Student: What is the target, and where is its site?

Tutor: It is a DUF3887 domain-containing protein from an Ignavibacteria bacterium. The site combines a lysine-rich helical face, a neighbouring strand and a loop arginine. All structures and outcomes here come from computational prediction, not measurement.

Student: The target sequence is: MNKFLLVIIVFSVSIFAQSNDERLTESIENLFAVSKQRDYTKVCDLIAYTGSDETRYLSAKLNAKNNYELQQAERIAKKIKAYVDISDSYEITSTDMVKEEDKEFLHAKIEFKSGKQILEVVFKFVEINEVLLLVEID

The starting minibinder, our first parent, is: SAAEEFIEEVDEDIDDEETKEVLKEEVEQLRRAMESDDDDEEEIDELFKKVFERVLATGNEELVKLLINIRAE

Predicted complex (target, then binder):
Amino acid sequence: MNKFLLVIIVFSVSIFAQSNDERLTESIENLFAVSKQRDYTKVCDLIAYTGSDETRYLSAKLNAKNNYELQQAERIAKKIKAYVDISDSYEITSTDMVKEEDKEFLHAKIEFKSGKQILEVVFKFVEINEVLLLVEID
Amino acid sequence: SAAEEFIEEVDEDIDDEETKEVLKEEVEQLRRAMESDDDDEEEIDELFKKVFERVLATGNEELVKLLINIRAE
């Protein structure tokens, strides 16, 4: 039995695969960073389109050249910045995969901590081209 | 508006008249700063944190969420 070959194959798959928790953490950190920077063009790159164009619906990011979509990104970024600004820290406390109408969503529960107060907020993501993009904040 | 919703919730949930009046005044200061042509983000951030600290002292989570919505406008 070629155990050395089996170890190489398993190791290689692990190297190229990224867990949902790692991808989620990366997406949240990027989204929070660009929101704090007020870089609304880059915020568009991290938000999924949910408008009336069915070819783009949950299949594309926001388009920063569209003023309505840029304004949507601005409102979302301001909300994120407000949560970050009032908090000492945040933590992703749970994740849940939810299926809706043949689409899968990743729900991240984030706790924003300010002194003794904890604000629990759910961030909903969809995967587009192997990147998790924000759909909504609840 | 989000500021109107905040004020309505203060009227419903806050019993102490002094706290109620201060919350309304501080939210109005924040709203005016956000609507100003000066676009002074440092002033807005300071006013927001001031209102947030007062809301936090009430222990009212609904007011916190409404305040976040004001800042997001």
């Amino acid at each position: 039995m070629n155990k050395f070959l089996l170890v190489i194959i398993v190791f290689s798959v692990s190297i190229f695969a990224q867990s949902n928790d790692e991808r989620l953490t990366e997406s949240i950190e990027n989204l929070f960073a660009v929101s704090k920077q007020r870089d609304y063009t880059k915020v568009c790159d991290l938000i999924a389109y949910t408008g009336s164009d069915e070819t783009r619906y949950l299949s594309a990011k926001l388009n920063a050249k569209n003023n309505y979509e840029l304004q949507q990104a601005e409102r979302i970024a301001k909300k994120i910045k407000a949560y970050v600004d009032i908090s000492d820290s945040y933590e992703i406390t749970s994740t849940d995969m939810v299926k809706e109408e043949d689409k899968e969503f990743l729900h991240a529960k984030i706790e924003f901590k300010s002194g003794k107060q904890i604000l629990e907020v759910v961030f909903k993501f969809v995967e587009i081209n192997e990147v998790l993009l924000l759909v909504e904040i609840d | 508006s989000a500021a109107e919703e905040f004020i309505e919730e203060v009227d419903e949930d806050i019993d102490d008249e002094e706290t109620k009046e201060v919350l309304k005044e501080e939210v109005e200061q924040l709203r005016r700063a956000m609507e100003s042509d000066d676009d002074d983000e440092e002033e807005i951030d300071e006013l927001f944190k001031k209102v947030f600290e007062r809301v936090l002292a009430t222990g009212n989570e609904e007011l916190v969420k409404l305040l976040i919505n004001i800042r997001a406008e």

How do they meet?

Tutor: On the binder's third helix, Glu41 and Asp45 form salt bridges with target Arg38, and Asp45 also with Lys81. Phe48 and Phe52 cover target Ile86. On the fourth helix, Val64 meets target Leu119, and Ile68 rests against Lys79, Ala82 and Tyr83. Each variant is compared with the parent, the best design so far.

Student: Would swapping the parent for the L56I, E61D variant improve our hit?

Tutor: No, it is predicted to be a lateral change, so the parent stays. Binder Ile56 lies against target Gln117 as leucine did. Glu61 only grazed Gln117, so the shorter aspartate, with no lasting contact, probably gives up little.

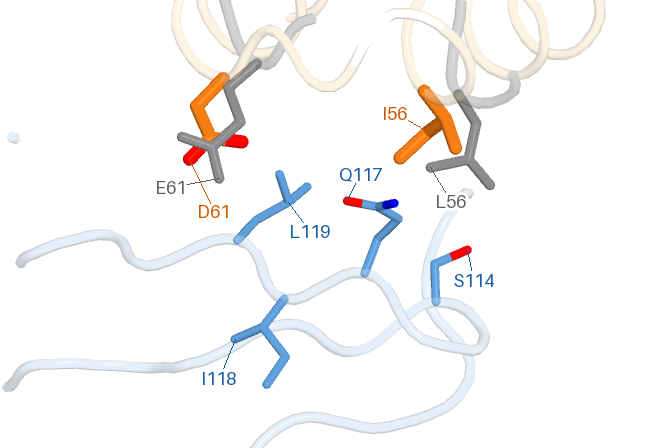
L56I and E61D near target Gln117 and Leu119, with old side chains gray, new ones orange and target residues blue. Each close-up shows one of several predicted models, with close polar atoms joined by dashes; only those that persist from model to model count as bonds in the text.

Student: Does the R71E, E73P variant lose or gain affinity?

Tutor: It loses a great deal of predicted affinity. Binder Arg71 touched target Ala82 near the positive Arg38 and Lys81, while Glu73 brushed Lys78. Glutamate at 71 looks attractive on charge, but the variant has no reliable placement, so neither replacement can be singled out.

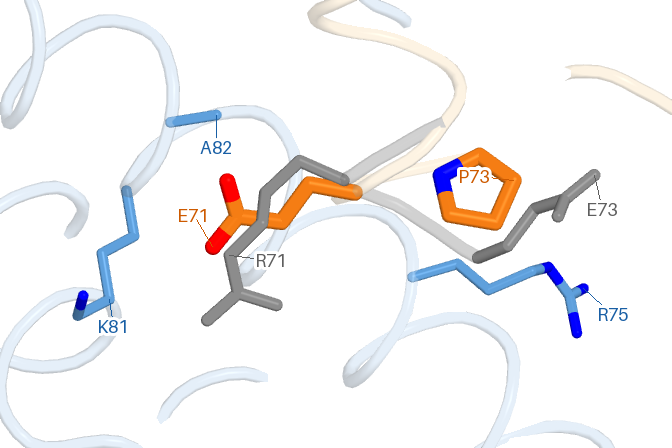
R71E and E73P, laid onto the parent's pose, near target Arg75, Lys81 and Ala82.

Student: Would the F48W, K49G variant lose grip?

Tutor: Yes, its modelled grip loosens, and its docking is uncertain. Binder Phe48 covered target Ala82 and Ile86, while Lys49 hardly reached Asp85. Tryptophan may be too bulky, or glycine may destabilize the helix.

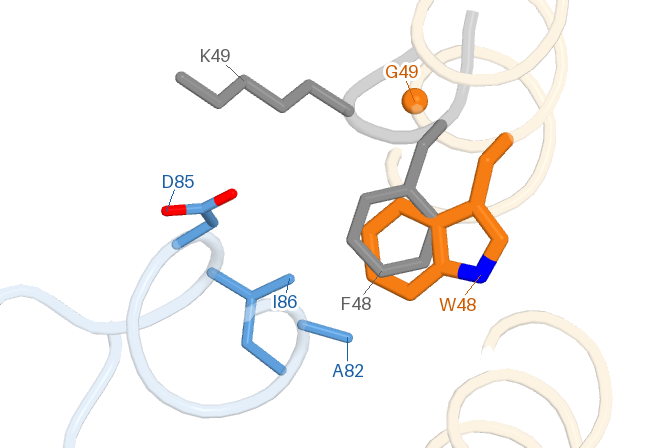
F48W and K49G beside target Ala82, Asp85 and Ile86.

Student: Would F52V with I68M improve on the parent?

Tutor: No, a setback is predicted, with no dependable pose. Valine has less reach than the binder phenylalanine that met target Ile86. Methionine is more flexible than the isoleucine seated on Lys79, Ala82 and Tyr83. Either could weaken the packing.

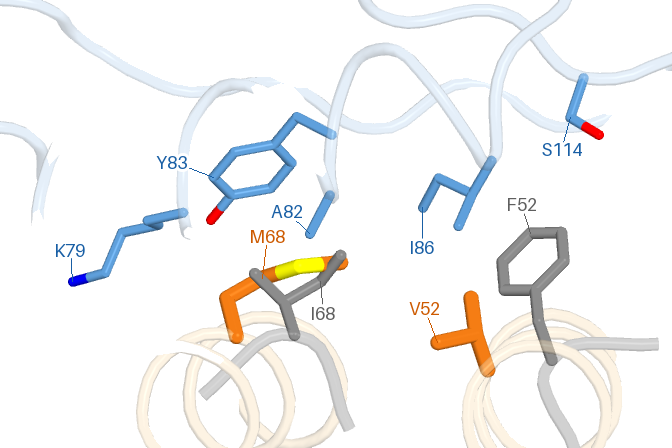
F52V and I68M near target Lys79, Ala82, Tyr83 and Ile86.

Student: What happens to affinity with E41K, F52W and A72F?

Tutor: It is predicted to fall, and the binding position is unresolved. Lysine at binder 41 removes the acid that paired with target Arg38. The other replacements add bulk where Phe52 met target Ile86 and Ala72 met Lys78 and Lys79, so repulsion and crowding are both plausible.

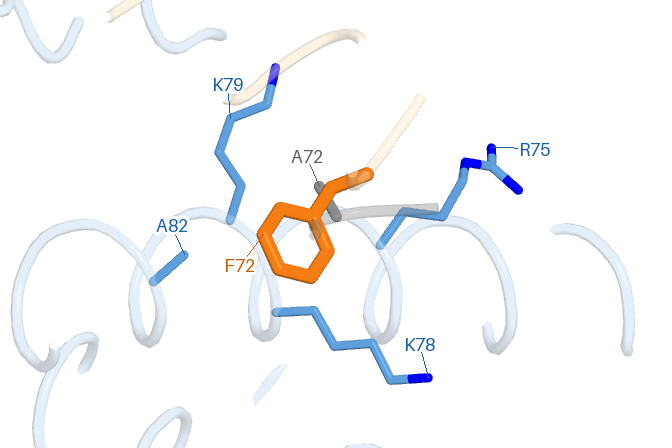
A72F beside target Arg75, Lys78, Lys79 and Ala82.

Student: Would the E41A, N69R variant hold less tightly?

Tutor: Yes, a looser hold is expected. Alanine cannot keep binder Glu41's salt bridge to target Arg38, and arginine puts positive charge where Asn69 hydrogen-bonded to target Lys79. Both seem unsuited to this basic surface, though there is no trustworthy pose to confirm it.

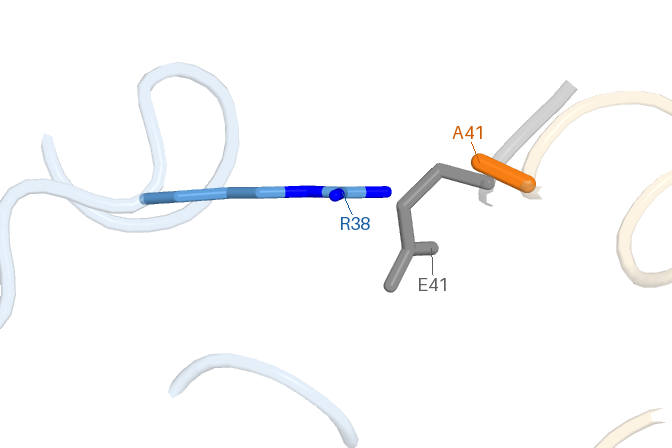
E41A beside target Arg38.

Student: Is the E41R, I68L variant an improvement?

Tutor: No, it is a large predicted setback, without a convincing docked structure. Binder Arg41 would face its own charge in target Arg38. Leucine branches differently from Ile68 and may fit Lys79, Ala82 and Tyr83 less well.

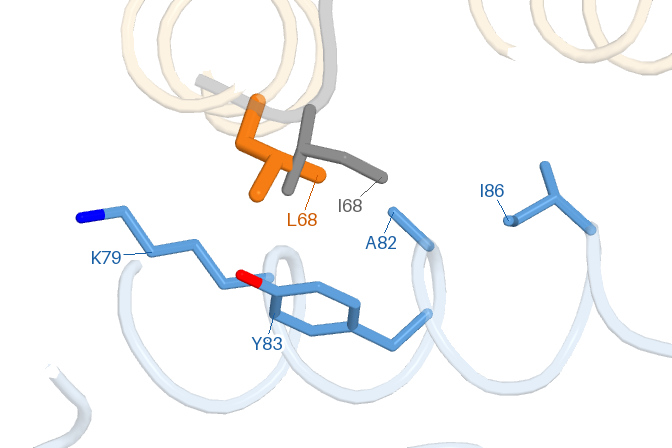
I68L near target Lys79, Ala82, Tyr83 and Ile86.

Student: Does the K49F, F52M variant gain or lose affinity?

Tutor: It gains greatly in predicted affinity and becomes the parent. Binder Lys49 scarcely touched target Asp85, whereas Phe49 lies against both Asp85 and Ile86, and Met52 keeps the Ile86 contact. The pair may cover that hydrophobic spot better.

Elsewhere, binder Glu61 now meets target Leu119, and Lys65 hydrogen-bonds to the backbone of Glu120. Binder Asp45 moves away from target Lys81 and Asp85, and Phe48 leaves Ala82.

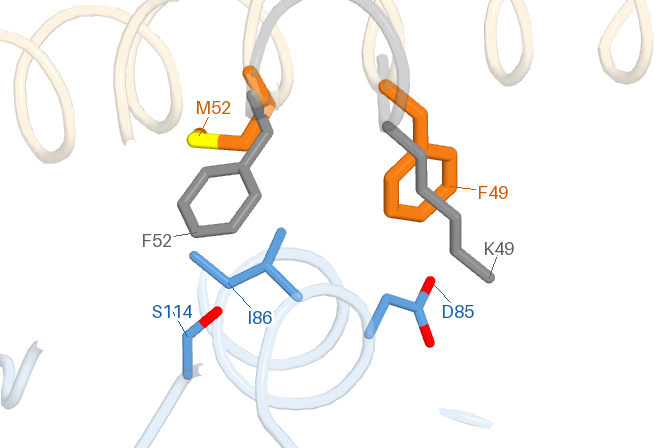
K49F and F52M near target Asp85, Ile86 and Ser114.

Student: Would M52Y with L56E loosen the grip?

Tutor: No, the computed grip is about the same, and the parent stays. Binder Tyr52 takes over methionine's contact with target Ile86, so a ring is evidently tolerated. Glu56 rests on target Gln117, which leucine only skimmed in this parent, with no apparent net benefit.

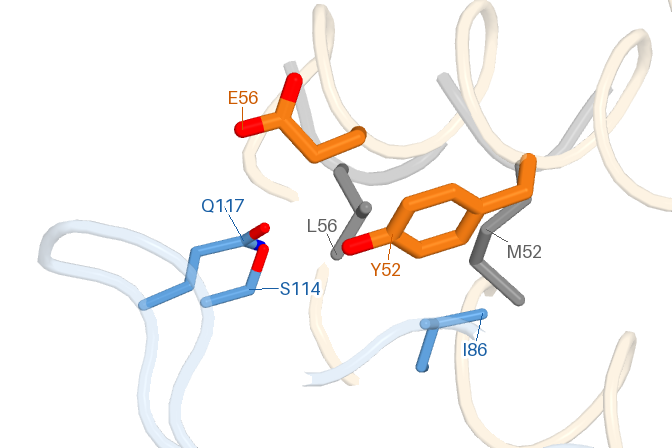
M52Y and L56E near target Ile86, Ser114 and Gln117.

Student: Would switching to the K65R, E73I variant help?

Tutor: No, it is a predicted step back. Binder Arg65 keeps lysine's hydrogen bond to the target Glu120 backbone and adds packing on Leu119. Ile73, like the glutamate before it, is marginal, brushing target Arg75 and Lys78. These contacts do not explain the loss.

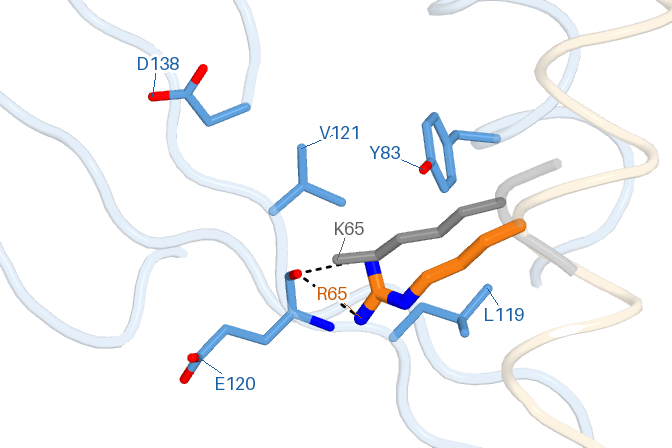
K65R near target Tyr83, Leu119 and Glu120.

Student: Is affinity lost or gained with F49L, E61W and K65N?

Tutor: Much is lost, by prediction. Binder Leu49 still meets target Asp85 and Ile86, and Trp61 spreads over Gln117, Ile118 and Leu119. But binder Glu61 and Lys65 both hydrogen-bonded to the target Glu120 backbone, and neither Trp61 nor the short Asn65 does. Extra packing may be a poor trade for those bonds.

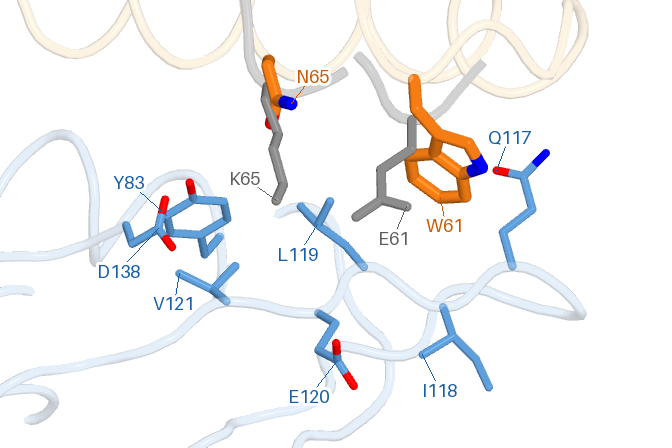
E61W and K65N near target Gln117, Ile118, Leu119 and Glu120.

Student: Would the M52W, V64F variant lose its hold?

Tutor: Yes, its modelled hold is far weaker. Binder Trp52 still touches target Ile86, and Phe64 adds Gln117 to valine's Leu119 contact. However, binder Glu61 leaves Leu119 and Lys65 loses its backbone bond, suggesting that the larger rings push the helix off the target strand.

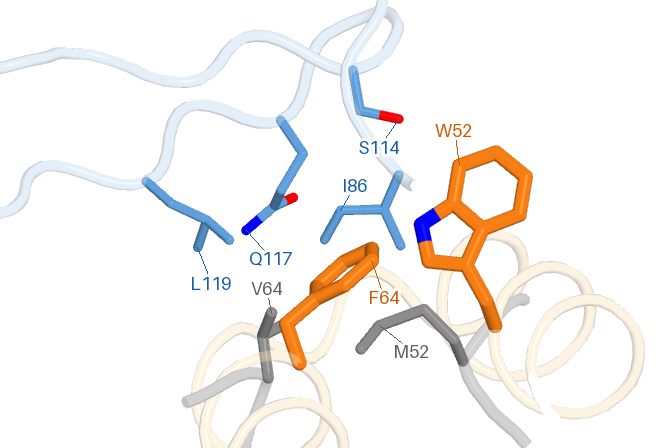
M52W and V64F near target Ile86, Gln117 and Leu119.

Student: Would E41I with E61R give us a better hit?

Tutor: No, the prediction is a setback. Binder residue 41 only grazes target Arg38 before and after. Arg61 stays on target Leu119 but lacks glutamate's bond to the Glu120 backbone, and binder Val64 slips off Leu119. Those losses may contribute, as may removing acids near a basic site.

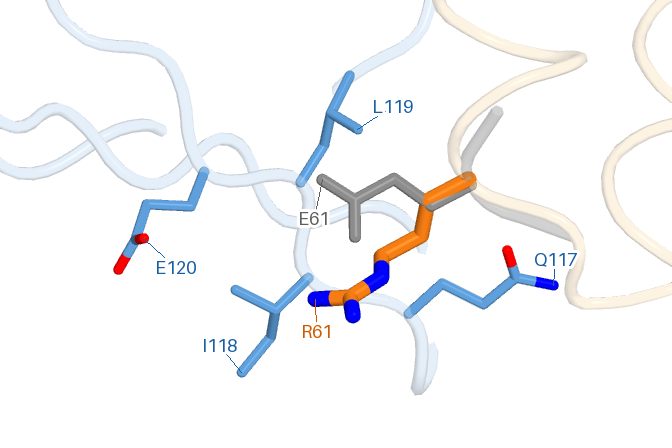
E61R near target Gln117, Leu119 and Glu120.

Student: Does affinity fall or rise with E42D, A57P and N69D?

Tutor: Predicted affinity rises, and this becomes the parent. Binder Asn69's hydrogen bond to target Lys79 becomes a salt bridge from Asp69, which is similar in size but charged. Asp42 and Pro57 come lightly against target Arg38 and Gln117, where neither position had steady contact, and binder Asp45 regains Lys81 while nearing Asp85. Better charge pairing is a likely reason, though no replacement is isolated.

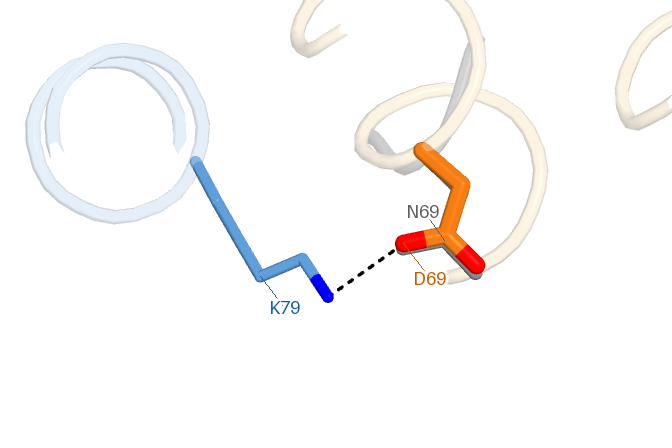
N69D beside target Lys79.

Student: Would the E61D, I68L variant lose grip?

Tutor: Yes, the predicted grip loosens sharply, and no pose is dependable. Binder Glu61 lay on target Leu119, and Ile68 on Lys79, Ala82 and Tyr83. I68L has now accompanied a large loss twice, which casts suspicion on it. E61D looked harmless earlier, but that was before Glu61 reached Leu119.

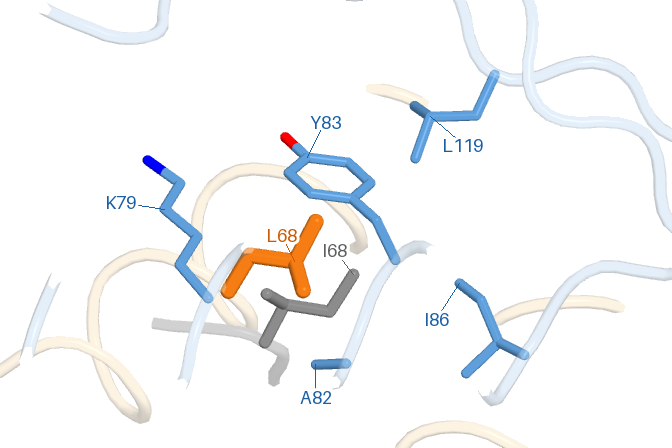
I68L near target Lys79, Ala82, Tyr83 and Leu119.

Student: Would trading the parent for A2L with S36N improve our hit?

Tutor: Yes, an improvement is predicted, making it the parent. Binder position 2, in the first helix, and position 36, in a loop, have no steady target contact before or after, and Phe49 even loses target Ile86. The contacts leave this gain unexplained.

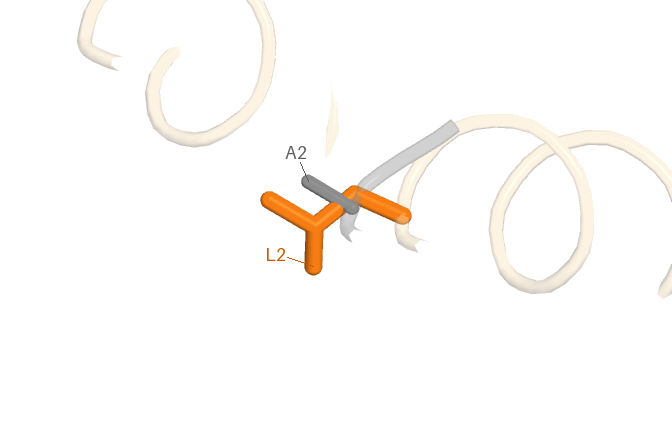
A2L, with no target residue close enough to be drawn.

Student: Does the V64T, R71W, A72Q variant lose or gain affinity?

Tutor: It loses heavily in predicted affinity. Binder Thr64 keeps target Leu119 and adds a hydrogen bond to Gln117. Trp71 lies on Lys78 and Ala82, removing arginine's like-charge pairing with Arg38 and Lys78, while Gln72 keeps only Lys79 of alanine's partners. Yet binder Glu41 loses target Arg38 and its salt bridge to Lys78, and Asp45 loses Lys81. The added bulk may displace these acids.

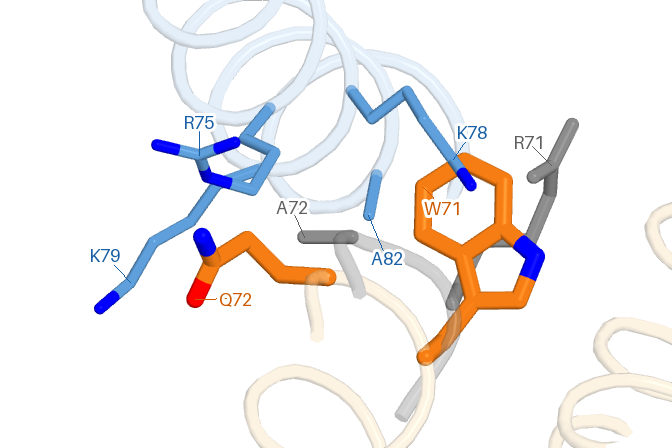
R71W and A72Q near target Arg75, Lys78, Lys79 and Ala82.

Student: Which design is best overall?

Tutor: The one carrying K49F, F52M, E42D, A57P, N69D, A2L and S36N. It is predicted to bind far better than the start, with a confidently modelled interface.

Its sequence is: SLAEEFIEEVDEDIDDEETKEVLKEEVEQLRRAMENDDDDEDEIDELFFKVMERVLPTGNEELVKLLIDIRAE

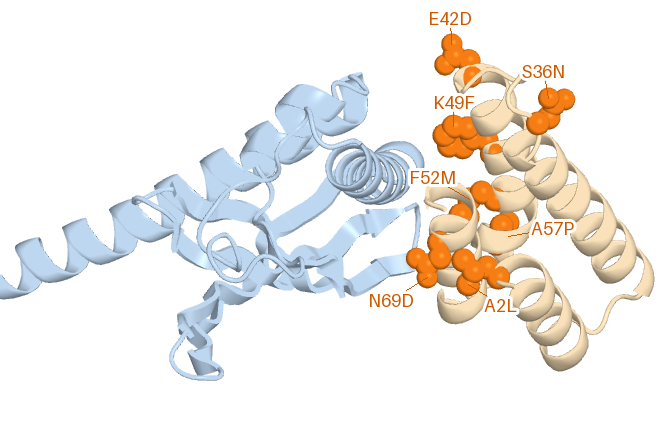
The final complex, with the target pale blue, the binder pale orange and side chains that differ from the start as orange spheres.

Student: What does this target want from a binder?

Tutor: The predictions favor a hydrophobic centre bordered by acids. Binder Phe48 and Met52 cover target Ile86, with Phe49 alongside on Asp85, and tyrosine also seems acceptable at 52. Ile68 sits on target Lys79, Ala82 and Tyr83, and the small Ala72 fits against Lys78 and Lys79.

Around them, binder Glu41 pairs with target Lys78, Asp42 with Arg38, Asp45 with Arg38 and Lys81, and Asp69 with Lys79. At the target strand, the models favor a compact Val64 and a long Glu61 on Leu119, with Lys65 reaching the Glu120 backbone.

Replacements came in groups, so the cautions are inferences. The predictions discourage removing the acid at binder 41, adding positive charge at 61 or 69, replacing Ile68, and putting tryptophan at 48 or 52 or bulky side chains at 64 or 72. Extra packing is a poor bargain in these models when it costs salt bridges or backbone hydrogen bonds.